# Fitting a minibinder to a thermonuclease family protein

A surface that mixes greasy and charged groups poses a problem of balance: a binder must cover the former without stripping water from the latter and leaving them unpaired. The target here, a thermonuclease family protein from Candidatus Pelagibacterales, offers such a site, with aromatic and aliphatic side chains among polar helices and loops. All structures and outcomes below are computed predictions, untested by experiment.

Target sequence, possibly a single domain: MKKLTLGLFSFLFIFLINSSPSLSAKRGIYIEGKIKVIDGDTIKIEGTSIRLFGIDTPEKNQICVNKKNESYDCGSISTITLRRYIGRAKIKCRYTEKDRYGRILGTCYFPYDSSKLSLNRYMVHTGHAVAYKRYSKKYLDSEKWAKDNHLGMWQGNFERPEKWRTKYK

Starting minibinder, 77 residues: MSITFKILGKLKLYKVSILELEGEKYVMLVDEDNNAFIFPEEKAKDLEILKRIAERFGLEITEEELKKIKELVKKSQ

Predicted starting complex, target first:
Amino acid sequence: MKKLTLGLFSFLFIFLINSSPSLSAKRGIYIEGKIKVIDGDTIKIEGTSIRLFGIDTPEKNQICVNKKNESYDCGSISTITLRRYIGRAKIKCRYTEKDRYGRILGTCYFPYDSSKLSLNRYMVHTGHAVAYKRYSKKYLDSEKWAKDNHLGMWQGNFERPEKWRTKYK
Amino acid sequence: MSITFKILGKLKLYKVSILELEGEKYVMLVDEDNNAFIFPEEKAKDLEILKRIAERFGLEITEEELKKIKELVKKSQ
Repeated sequence: MKKLTLGLFSFLFIFLINSSPSLSAKRGIYIEGKIKVIDGDTIKIEGTSIRLFGIDTPEKNQICVNKKNESYDCGSISTITLRRYIGRAKIKCRYTEKDRYGRILGTCYFPYDSSKLSLNRYMVHTGHAVAYKRYSKKYLDSEKWAKDNHLGMWQGNFERPEKWRTKYK
Repeated sequence: MSITFKILGKLKLYKVSILELEGEKYVMLVDEDNNAFIFPEEKAKDLEILKRIAERFGLEITEEELKKIKELVKKSQ
């Protein structure tokens, strides 16, 4: 009877290793194709909506102040910045999850470039998005860089988009 | 109404930097309105590619400035 219990322990150990689903859950799924830019943190690929995960861009009609103390529509500037960066290129996005509205929560790249620079990081590093640290700390370094170099929105004054939404909702 | 009028106009180059992000090197161009444009350093080795990048970003950039960017990239290697 004592030898049979050792065999069960061995099967239990293998079963515990094999029943760890988190090991493969982070590989992600890819979608690639022709794109439409919706706003500074949202694109469509072949009709599928993709939210750029971990970043937050100014809201539609959100107002920022530039280095000359002039008001400007930083939501529209953020959208145009992303559009100019993508140009006519196809985009490839990686995701592991969708939101409840069916939007892919993605990290997006140029598929032909060997570059590791995502569209997500580009938008933060150029100062046209902020890091959305509630959801990811990945872009905090790029936000600090943009702020320290007075890039994009950091050339002047603005409210973080999350705070702006709660204030003007 | 017109958010695009400022981006359609050409702006002068203000600053050029070499960046390292996630172990890779990039060129950063900054215009006179503090808009940054970042691309892989490798693309600055070909003047024709660099011209097309400048045009795409709406930068007013001279042939001499393009050559200086290429030399800066060569020096950073």

Each candidate modifies the current lead, initially the starting design, and is compared with it. The binder residues discussed are numbered below 60, and the target residues above 60.

## 1. Positions 7, 22 and 36

Combining Ile7 to Leu, Glu22 to Ala and Ala36 to Leu gives a large predicted loss in affinity. In the lead, strand residues Ile7 and Ala36 rest on the target's Ile77/Ile80 and Thr126/Leu151 respectively, while loop residue Glu22 pairs with Arg121. The candidate has no reliable placement, so the responsible change cannot be identified.

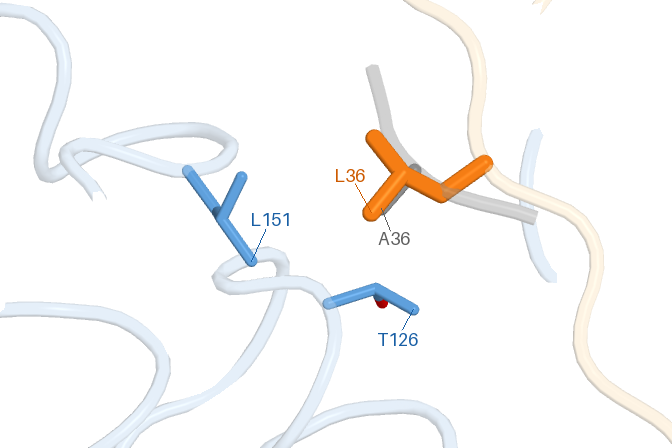
Ala36 to Leu beside Thr126 and Leu151, with the old side chain gray, the new one orange and target residues blue. In every panel, a dashed line is a polar contact in that particular model; the discussion ignores those that don't recur across predictions.

## 2. Positions 26, 28 and 38

In a word, the prediction for Tyr26 to Val, Met28 to Phe and Ile38 to Leu is neutral. Among these strand residues, Val26 surrenders the tyrosine's hydrogen bonds to the target's Ser115 and Leu117. Phe28 settles against Trp145 and Leu151, which methionine only grazed, and Leu38 extends its packing to Leu117. Added nonpolar contact may offset the polar losses.

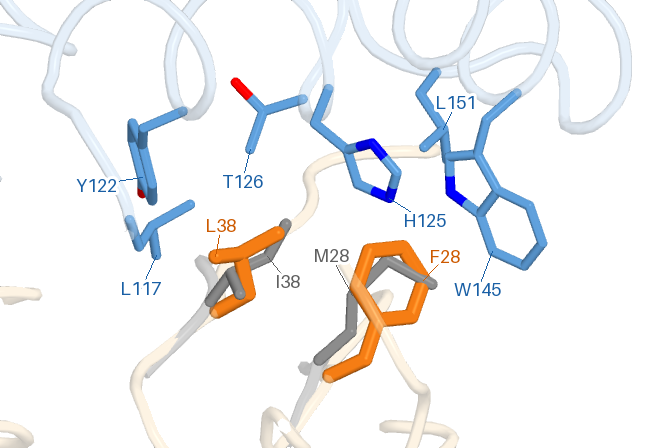
Ile38 to Leu and Met28 to Phe, with target Leu117, Tyr122, His125, Thr126, Trp145 and Leu151.

## 3. Positions 33, 37 and 56

With Asp33 to Ala, Phe37 to Gln and Arg56 to Trp, modelled binding is far weaker than in the current lead. Ala33 keeps its backbone bond to the target's Gln155, and Gln37 hydrogen-bonds to Tyr122. In the binder's second helix, Trp56 lies against Ile86 and Gly87, abandoning arginine's bonds to the Arg84 and Tyr85 backbone. That exchange is a plausible, though unisolated, cost.

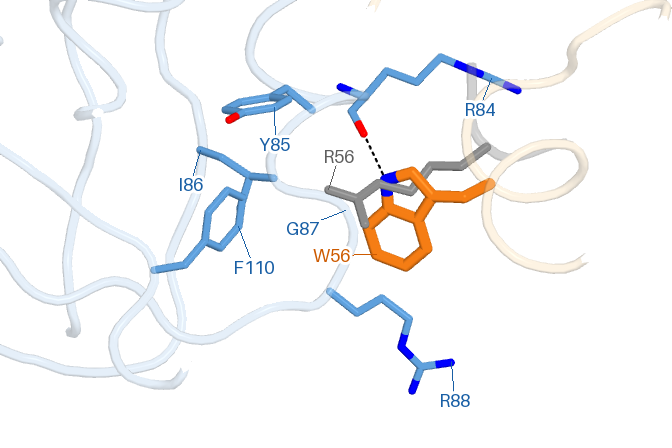
Arg56 to Trp beside target Arg84, Tyr85, Ile86 and Gly87.

## 4. Positions 7, 22 and 36

Ile7 to Val, Glu22 to Asp and Ala36 to Leu together lower predicted affinity sharply. Val7 loses the target's Ile77 and Ile80, and Asp22 trades the Arg121 salt bridge for proximity to the like-charged Asp141. Leu36 still touches Thr126 and Leu151, but the binder shifts, perhaps to accommodate its bulk.

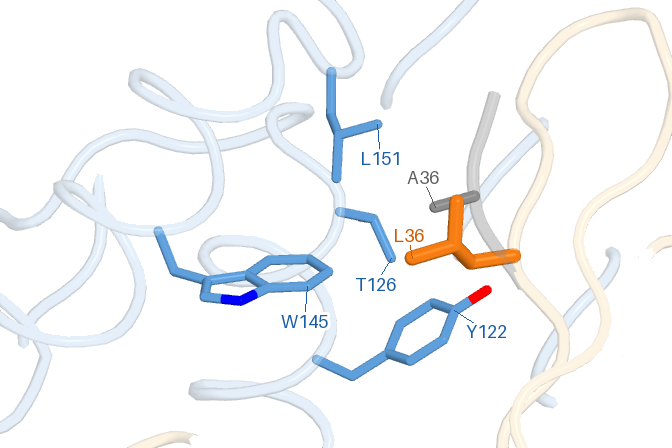
Ala36 to Leu among target Tyr122, Thr126, Trp145 and Leu151.

## 5. Position 57

The computed verdict on Phe57 to Glu is worse. This second-helix residue exchanges packing on the target's Tyr85 and a backbone bond to Arg84 for a salt bridge with Arg84. Neighbouring Arg56 also loses its bond to that residue's backbone. The ion pair may not repay the cost of partly dehydrating a carboxylate.

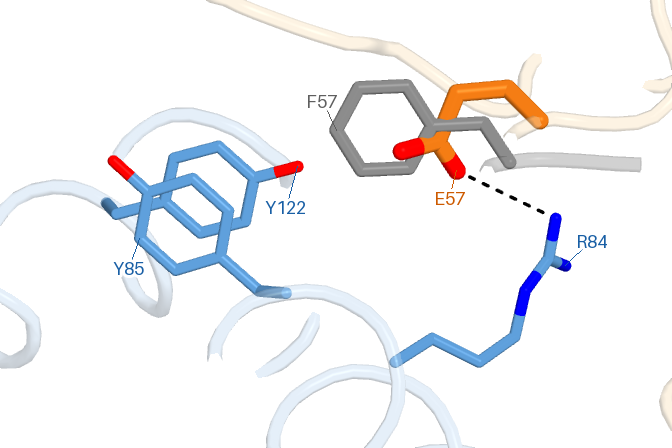
Phe57 to Glu near target Arg84, Tyr85 and Tyr122.

## 6. Positions 24, 37 and 57

The candidate carrying Glu24 to Ala, Phe37 to Gln and Phe57 to Trp is expected to bind about as well as the lead. Ala24 releases the target's Lys116. Trp57 retains the backbone bond to Arg84 but leaves Tyr85, which Gln37 now touches. The forfeited contacts appear either modest in value or compensated.

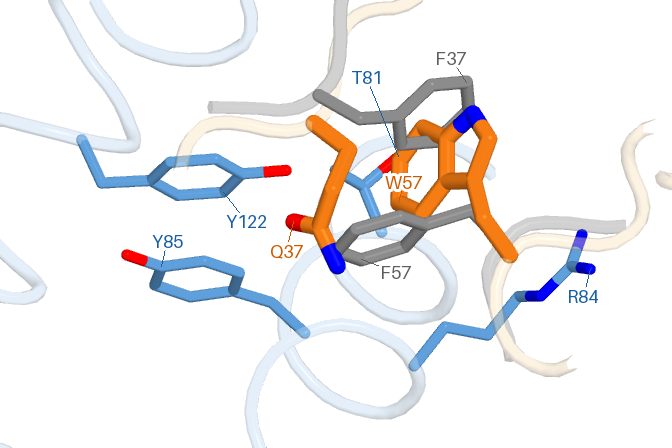
Phe57 to Trp and Phe37 to Gln, with target Thr81, Arg84, Tyr85 and Tyr122.

## 7. Position 36

Ala36 to Thr alone brings a large predicted loss in affinity. Alanine's methyl group, on the fourth strand, fits against the target's Thr126 and Leu151; with threonine, no dependable complex emerges. Taken with the leucine candidates, this suggests there is little room for a larger side chain.

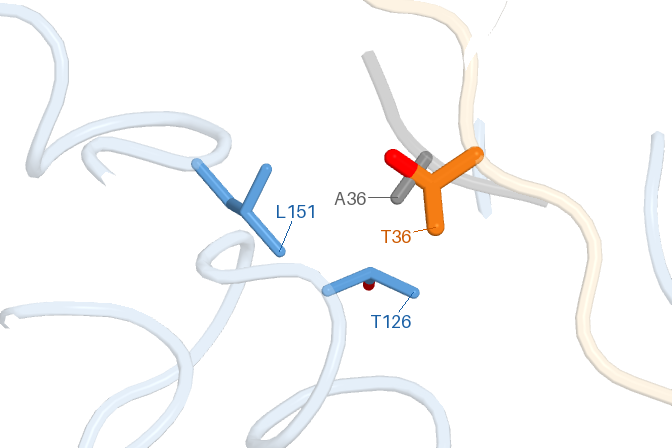
Ala36 to Thr beside target Thr126 and Leu151.

## 8. Positions 3, 21 and 57

Ile3 to Val, Leu21 to Gln and Phe57 to Asn are, in sum, predicted to be much worse. Val3 moves from the target's Asp73 to Trp145, Gln21 leaves His125 for Arg121 and a hydrogen bond to Asp141, and Asn57 makes only glancing contact. The binder's Tyr26 also loses its hydrogen bonds, suggesting a disturbance beyond any single position.

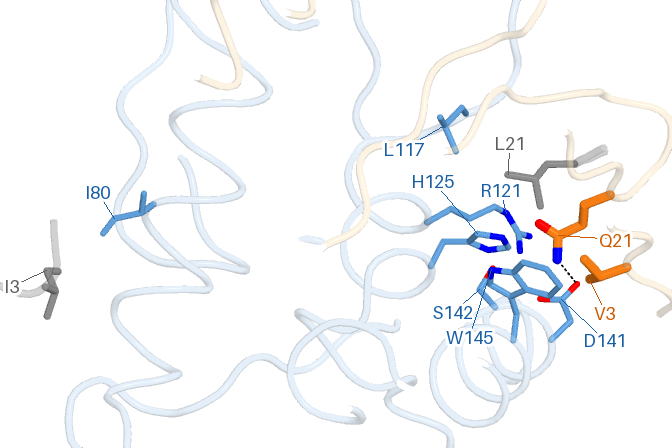
Leu21 to Gln and Ile3 to Val, with target Arg121, His125, Asp141 and Trp145.

## 9. Position 57

With Phe57 to Ala, modelled binding is stronger, and this candidate becomes the current lead. Alanine gives up the packing on the target's Tyr85 and merely brushes Arg84. The contacts do not explain the gain, although a small, uncharged residue with high helix propensity might let the helix sit more comfortably.

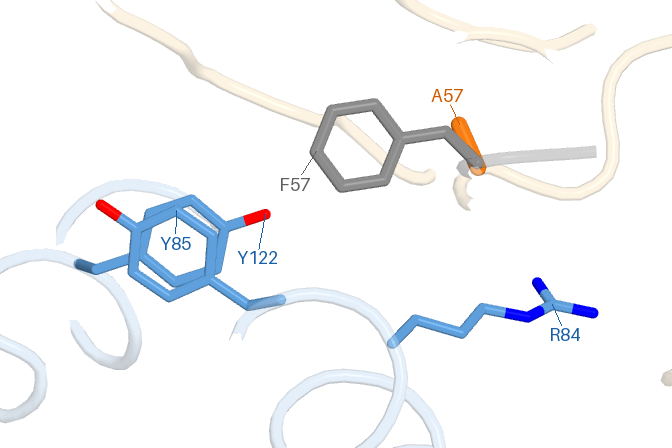
Phe57 to Ala near target Arg84, Tyr85 and Tyr122.

## 10. Positions 7, 26 and 28

Ile7 to Glu, Tyr26 to Trp and Met28 to Trp produce a steep fall in predicted affinity. Glu7 loses the target's Ile77 and Ile80, unlikely partners for a charge. Trp26 touches Ser115 and Leu117 without tyrosine's hydrogen bonds. Trp28 adds His125 and Leu151 to its Trp145 contact, but the binder's Ala36 parts from Thr126, possibly through crowding.

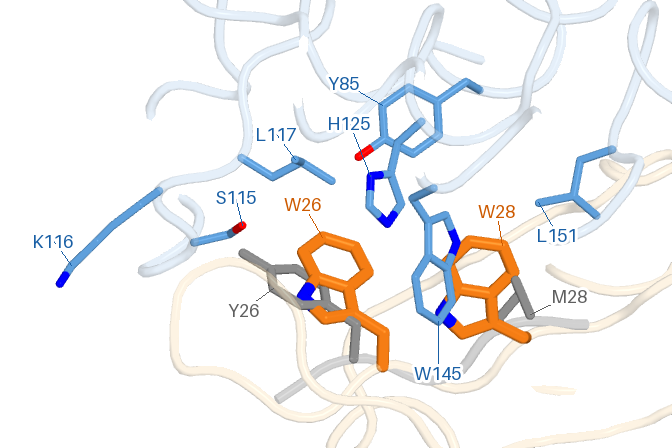
Tyr26 to Trp and Met28 to Trp, with target Ser115, Leu117, His125, Trp145 and Leu151.

## 11. Position 56

For Arg56 to Glu, the prediction is worse. Arginine packs against the target's Arg84 and bonds to the Arg84 and Tyr85 backbone, whereas glutamate scarcely reaches Arg84. A carboxylate cannot donate hydrogen bonds to backbone carbonyls, which probably accounts for the decline.

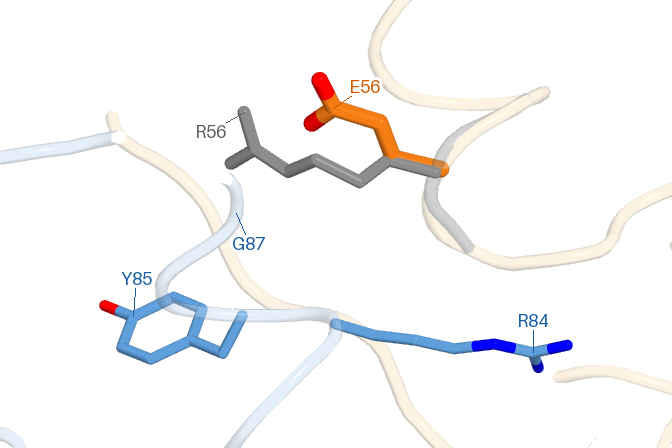
Arg56 to Glu beside target Arg84, Tyr85 and Gly87.

## 12. Positions 40, 56 and 57

In the candidate with Pro40 to Asp, Arg56 to Leu and Ala57 to Gly, the computed association is far weaker. Asp40, on the fourth strand, gains hydrogen bonds to the target's Ser114 and Ser115 but approaches the like-charged Asp113. Leu56 and Gly57 hold no lasting contact. Repulsion, lost bonds and a looser helix could all contribute.

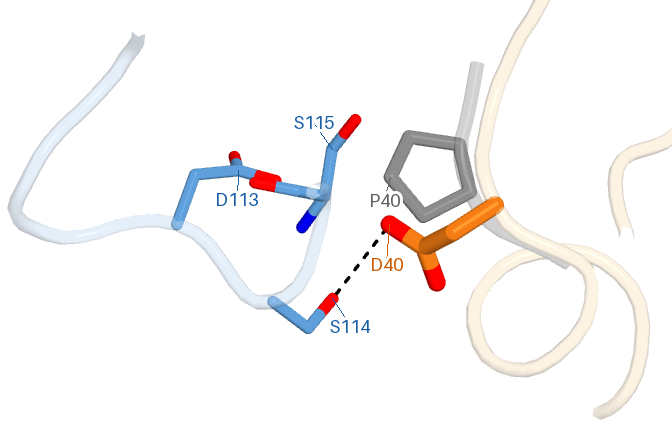
Pro40 to Asp beside target Asp113, Ser114 and Ser115.

## 13. Position 33

Asp33 to Leu leaves predicted affinity essentially unchanged, and is not retained. This loop residue bonds to the target's Gln155 through its backbone, which leucine preserves while adding contact with Lys68. Other contacts rearrange, but the side chain itself seems to matter little.

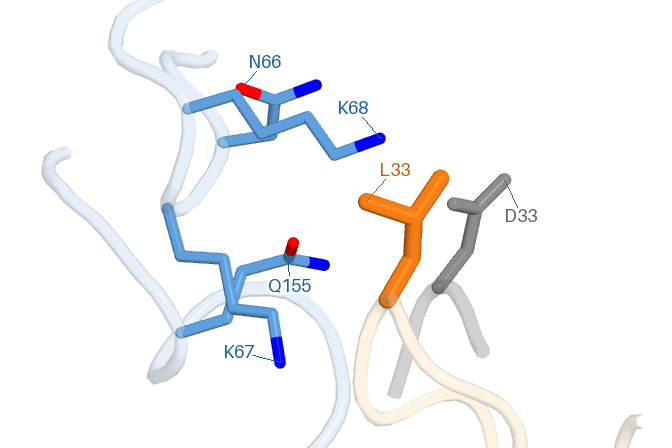
Asp33 to Leu near target Lys67, Lys68 and Gln155.

## 14. Positions 37, 56 and 57

Phe37 to His, Arg56 to Tyr and Ala57 to Leu are together computed to be much worse. His37 leaves the target's Tyr85, and Leu57 takes up contact there. Tyr56 only skims Arg84 and Tyr85, losing arginine's backbone bonds. This resembles the earlier replacements of Arg56, although the other changes may share the cost.

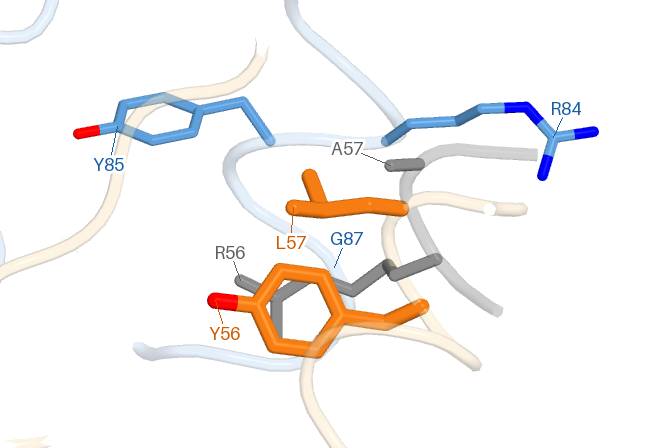
Arg56 to Tyr and Ala57 to Leu, with target Arg84, Tyr85 and Gly87.

## 15. Positions 22, 24 and 36

With Glu22 to Asn, Glu24 to Ala and Ala36 to Val, modelled binding is far weaker than in the lead. The original residues contact the target's Arg121, Lys116 and Thr126/Leu151 respectively; the candidate finds no convincing placement. Valine is the natural suspect, since similarly shaped threonine has this effect by itself.

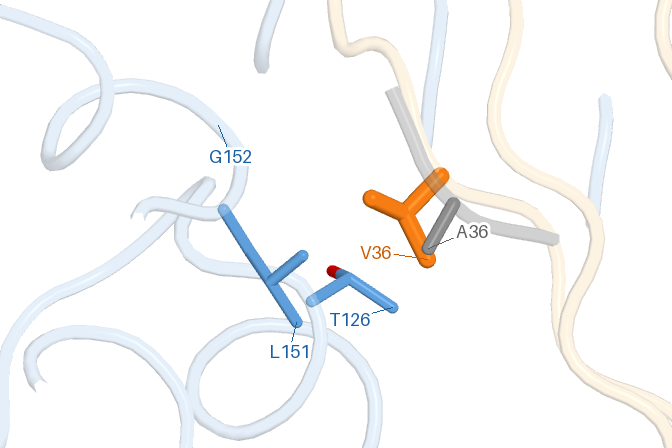
Ala36 to Val beside target Thr126, Leu151 and Gly152.

## 16. Positions 3, 21 and 35

Ile3 to Phe, Leu21 to Ile and Asn35 to Tyr give a predicted gain in affinity, and all pass into the new lead. Near the N-terminus, where isoleucine had no stable partner, Phe3 nestles among the target's His125, Asp141, Ser142 and Trp145. On the fourth strand, Tyr35 replaces a hydrogen bond to His128 with packing on Ile77, His128 and Gly152. Ile21 withdraws from His125, and the binder's Glu22 loses its salt bridge. The broad aromatic contacts plausibly outweigh these losses, though neither ring is tested alone.

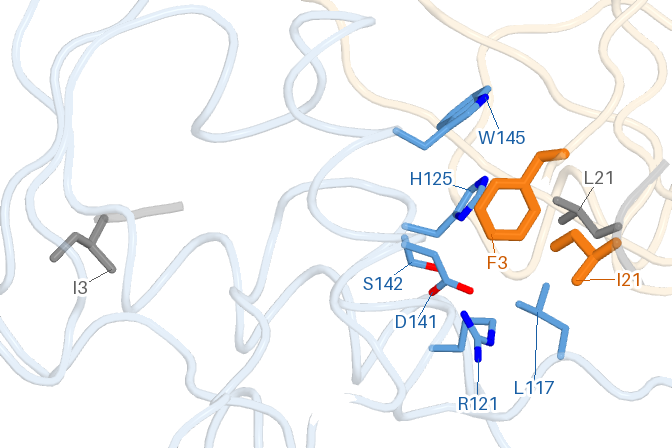
Ile3 to Phe and Leu21 to Ile, with the old binder laid onto the new pose, near target Leu117, His125, Asp141, Ser142 and Trp145.

## 17. Positions 5, 56 and 58

The prediction for Phe5 to Val, Arg56 to Gln and Gly58 to Lys is better, and the lead adopts them all. Val5 keeps the first strand's contact with the target's Trp145. Arg56 had been left touching only Gly87; Gln56 restores hydrogen bonds to the Arg84 and Tyr85 backbone, suggesting that a neutral donor suffices. Loop residue Lys58 adds packing on Arg84, presumably through its methylene groups. Individual contributions remain unresolved.

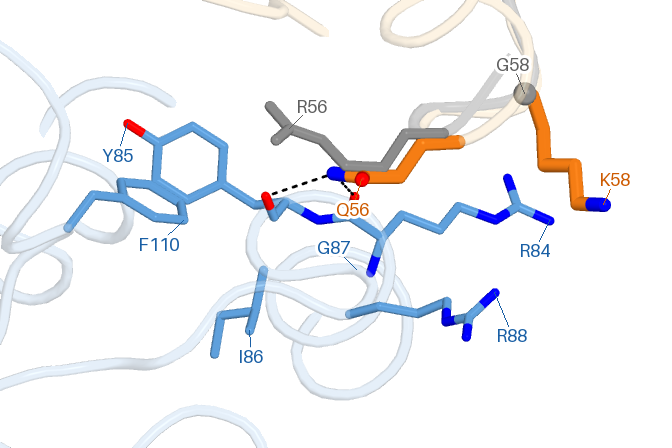
Arg56 to Gln and Gly58 to Lys, with target Arg84, Tyr85, Ile86 and Gly87.

## 18. Positions 35, 57 and 58

With Tyr35 to His, Ala57 to Tyr and Lys58 to Asp, binding is expected to weaken. His35 keeps the target's His128 but loses Ile77 and Gly152, while the binder's Phe3 slips from His125 and Asp141. Tyr57 gains Tyr85 and Asp58 pairs with Arg84, apparently without making up the deficit.

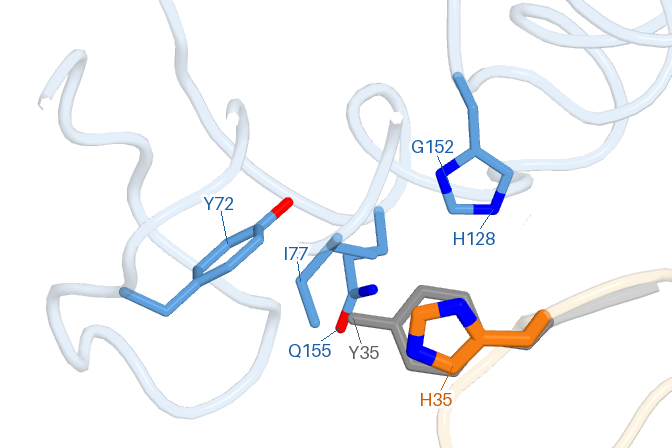
Tyr35 to His among target Tyr72, Ile77, His128, Gly152 and Gln155.

## What the target wants from a binder

The best design is candidate 17, which also inherits the changes of candidates 9 and 16. It has a confidently modelled interface and is predicted to bind far better than the starting design.

Final sequence: MSFTVKILGKLKLYKVSILEIEGEKYVMLVDEDNYAFIFPEEKAKDLEILKRIAEQAKLEITEEELKKIKELVKKSQ

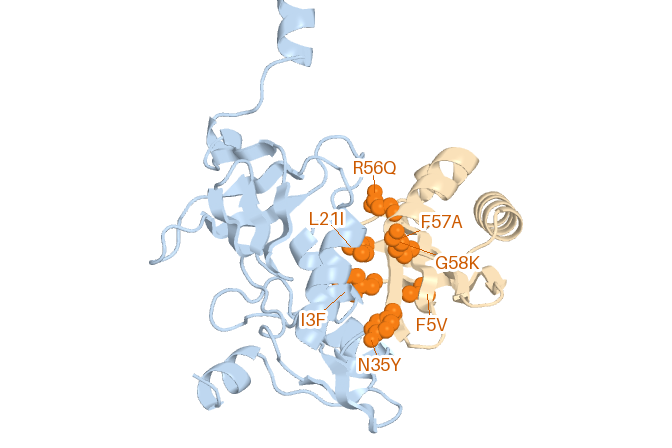
The final complex, with the target pale blue, the binder pale orange and side chains that differ from the start as orange spheres.

The predictions favor a binder whose fourth strand lies close to the target: alanine at 36 against Leu151, an aliphatic residue at 38 on Tyr122 and Thr126, and Asn34 bonding to Lys67, His150 and Gly152. Aromatic rings appear well suited to position 3, beside His125 and Trp145, and position 35, between Ile77 and His128, although they arrived together. Tyr26 and Lys43 provide further polar contacts to the target's Ser115 and Asp113.

Near the target's Arg84 and Tyr85, the predictions favor a flexible hydrogen-bond donor such as glutamine or arginine at 56, followed by alanine at 57. They argue against enlarging position 36, against bulky hydrophobic residues at 56, and against acids at 56 to 58, even where a salt bridge forms.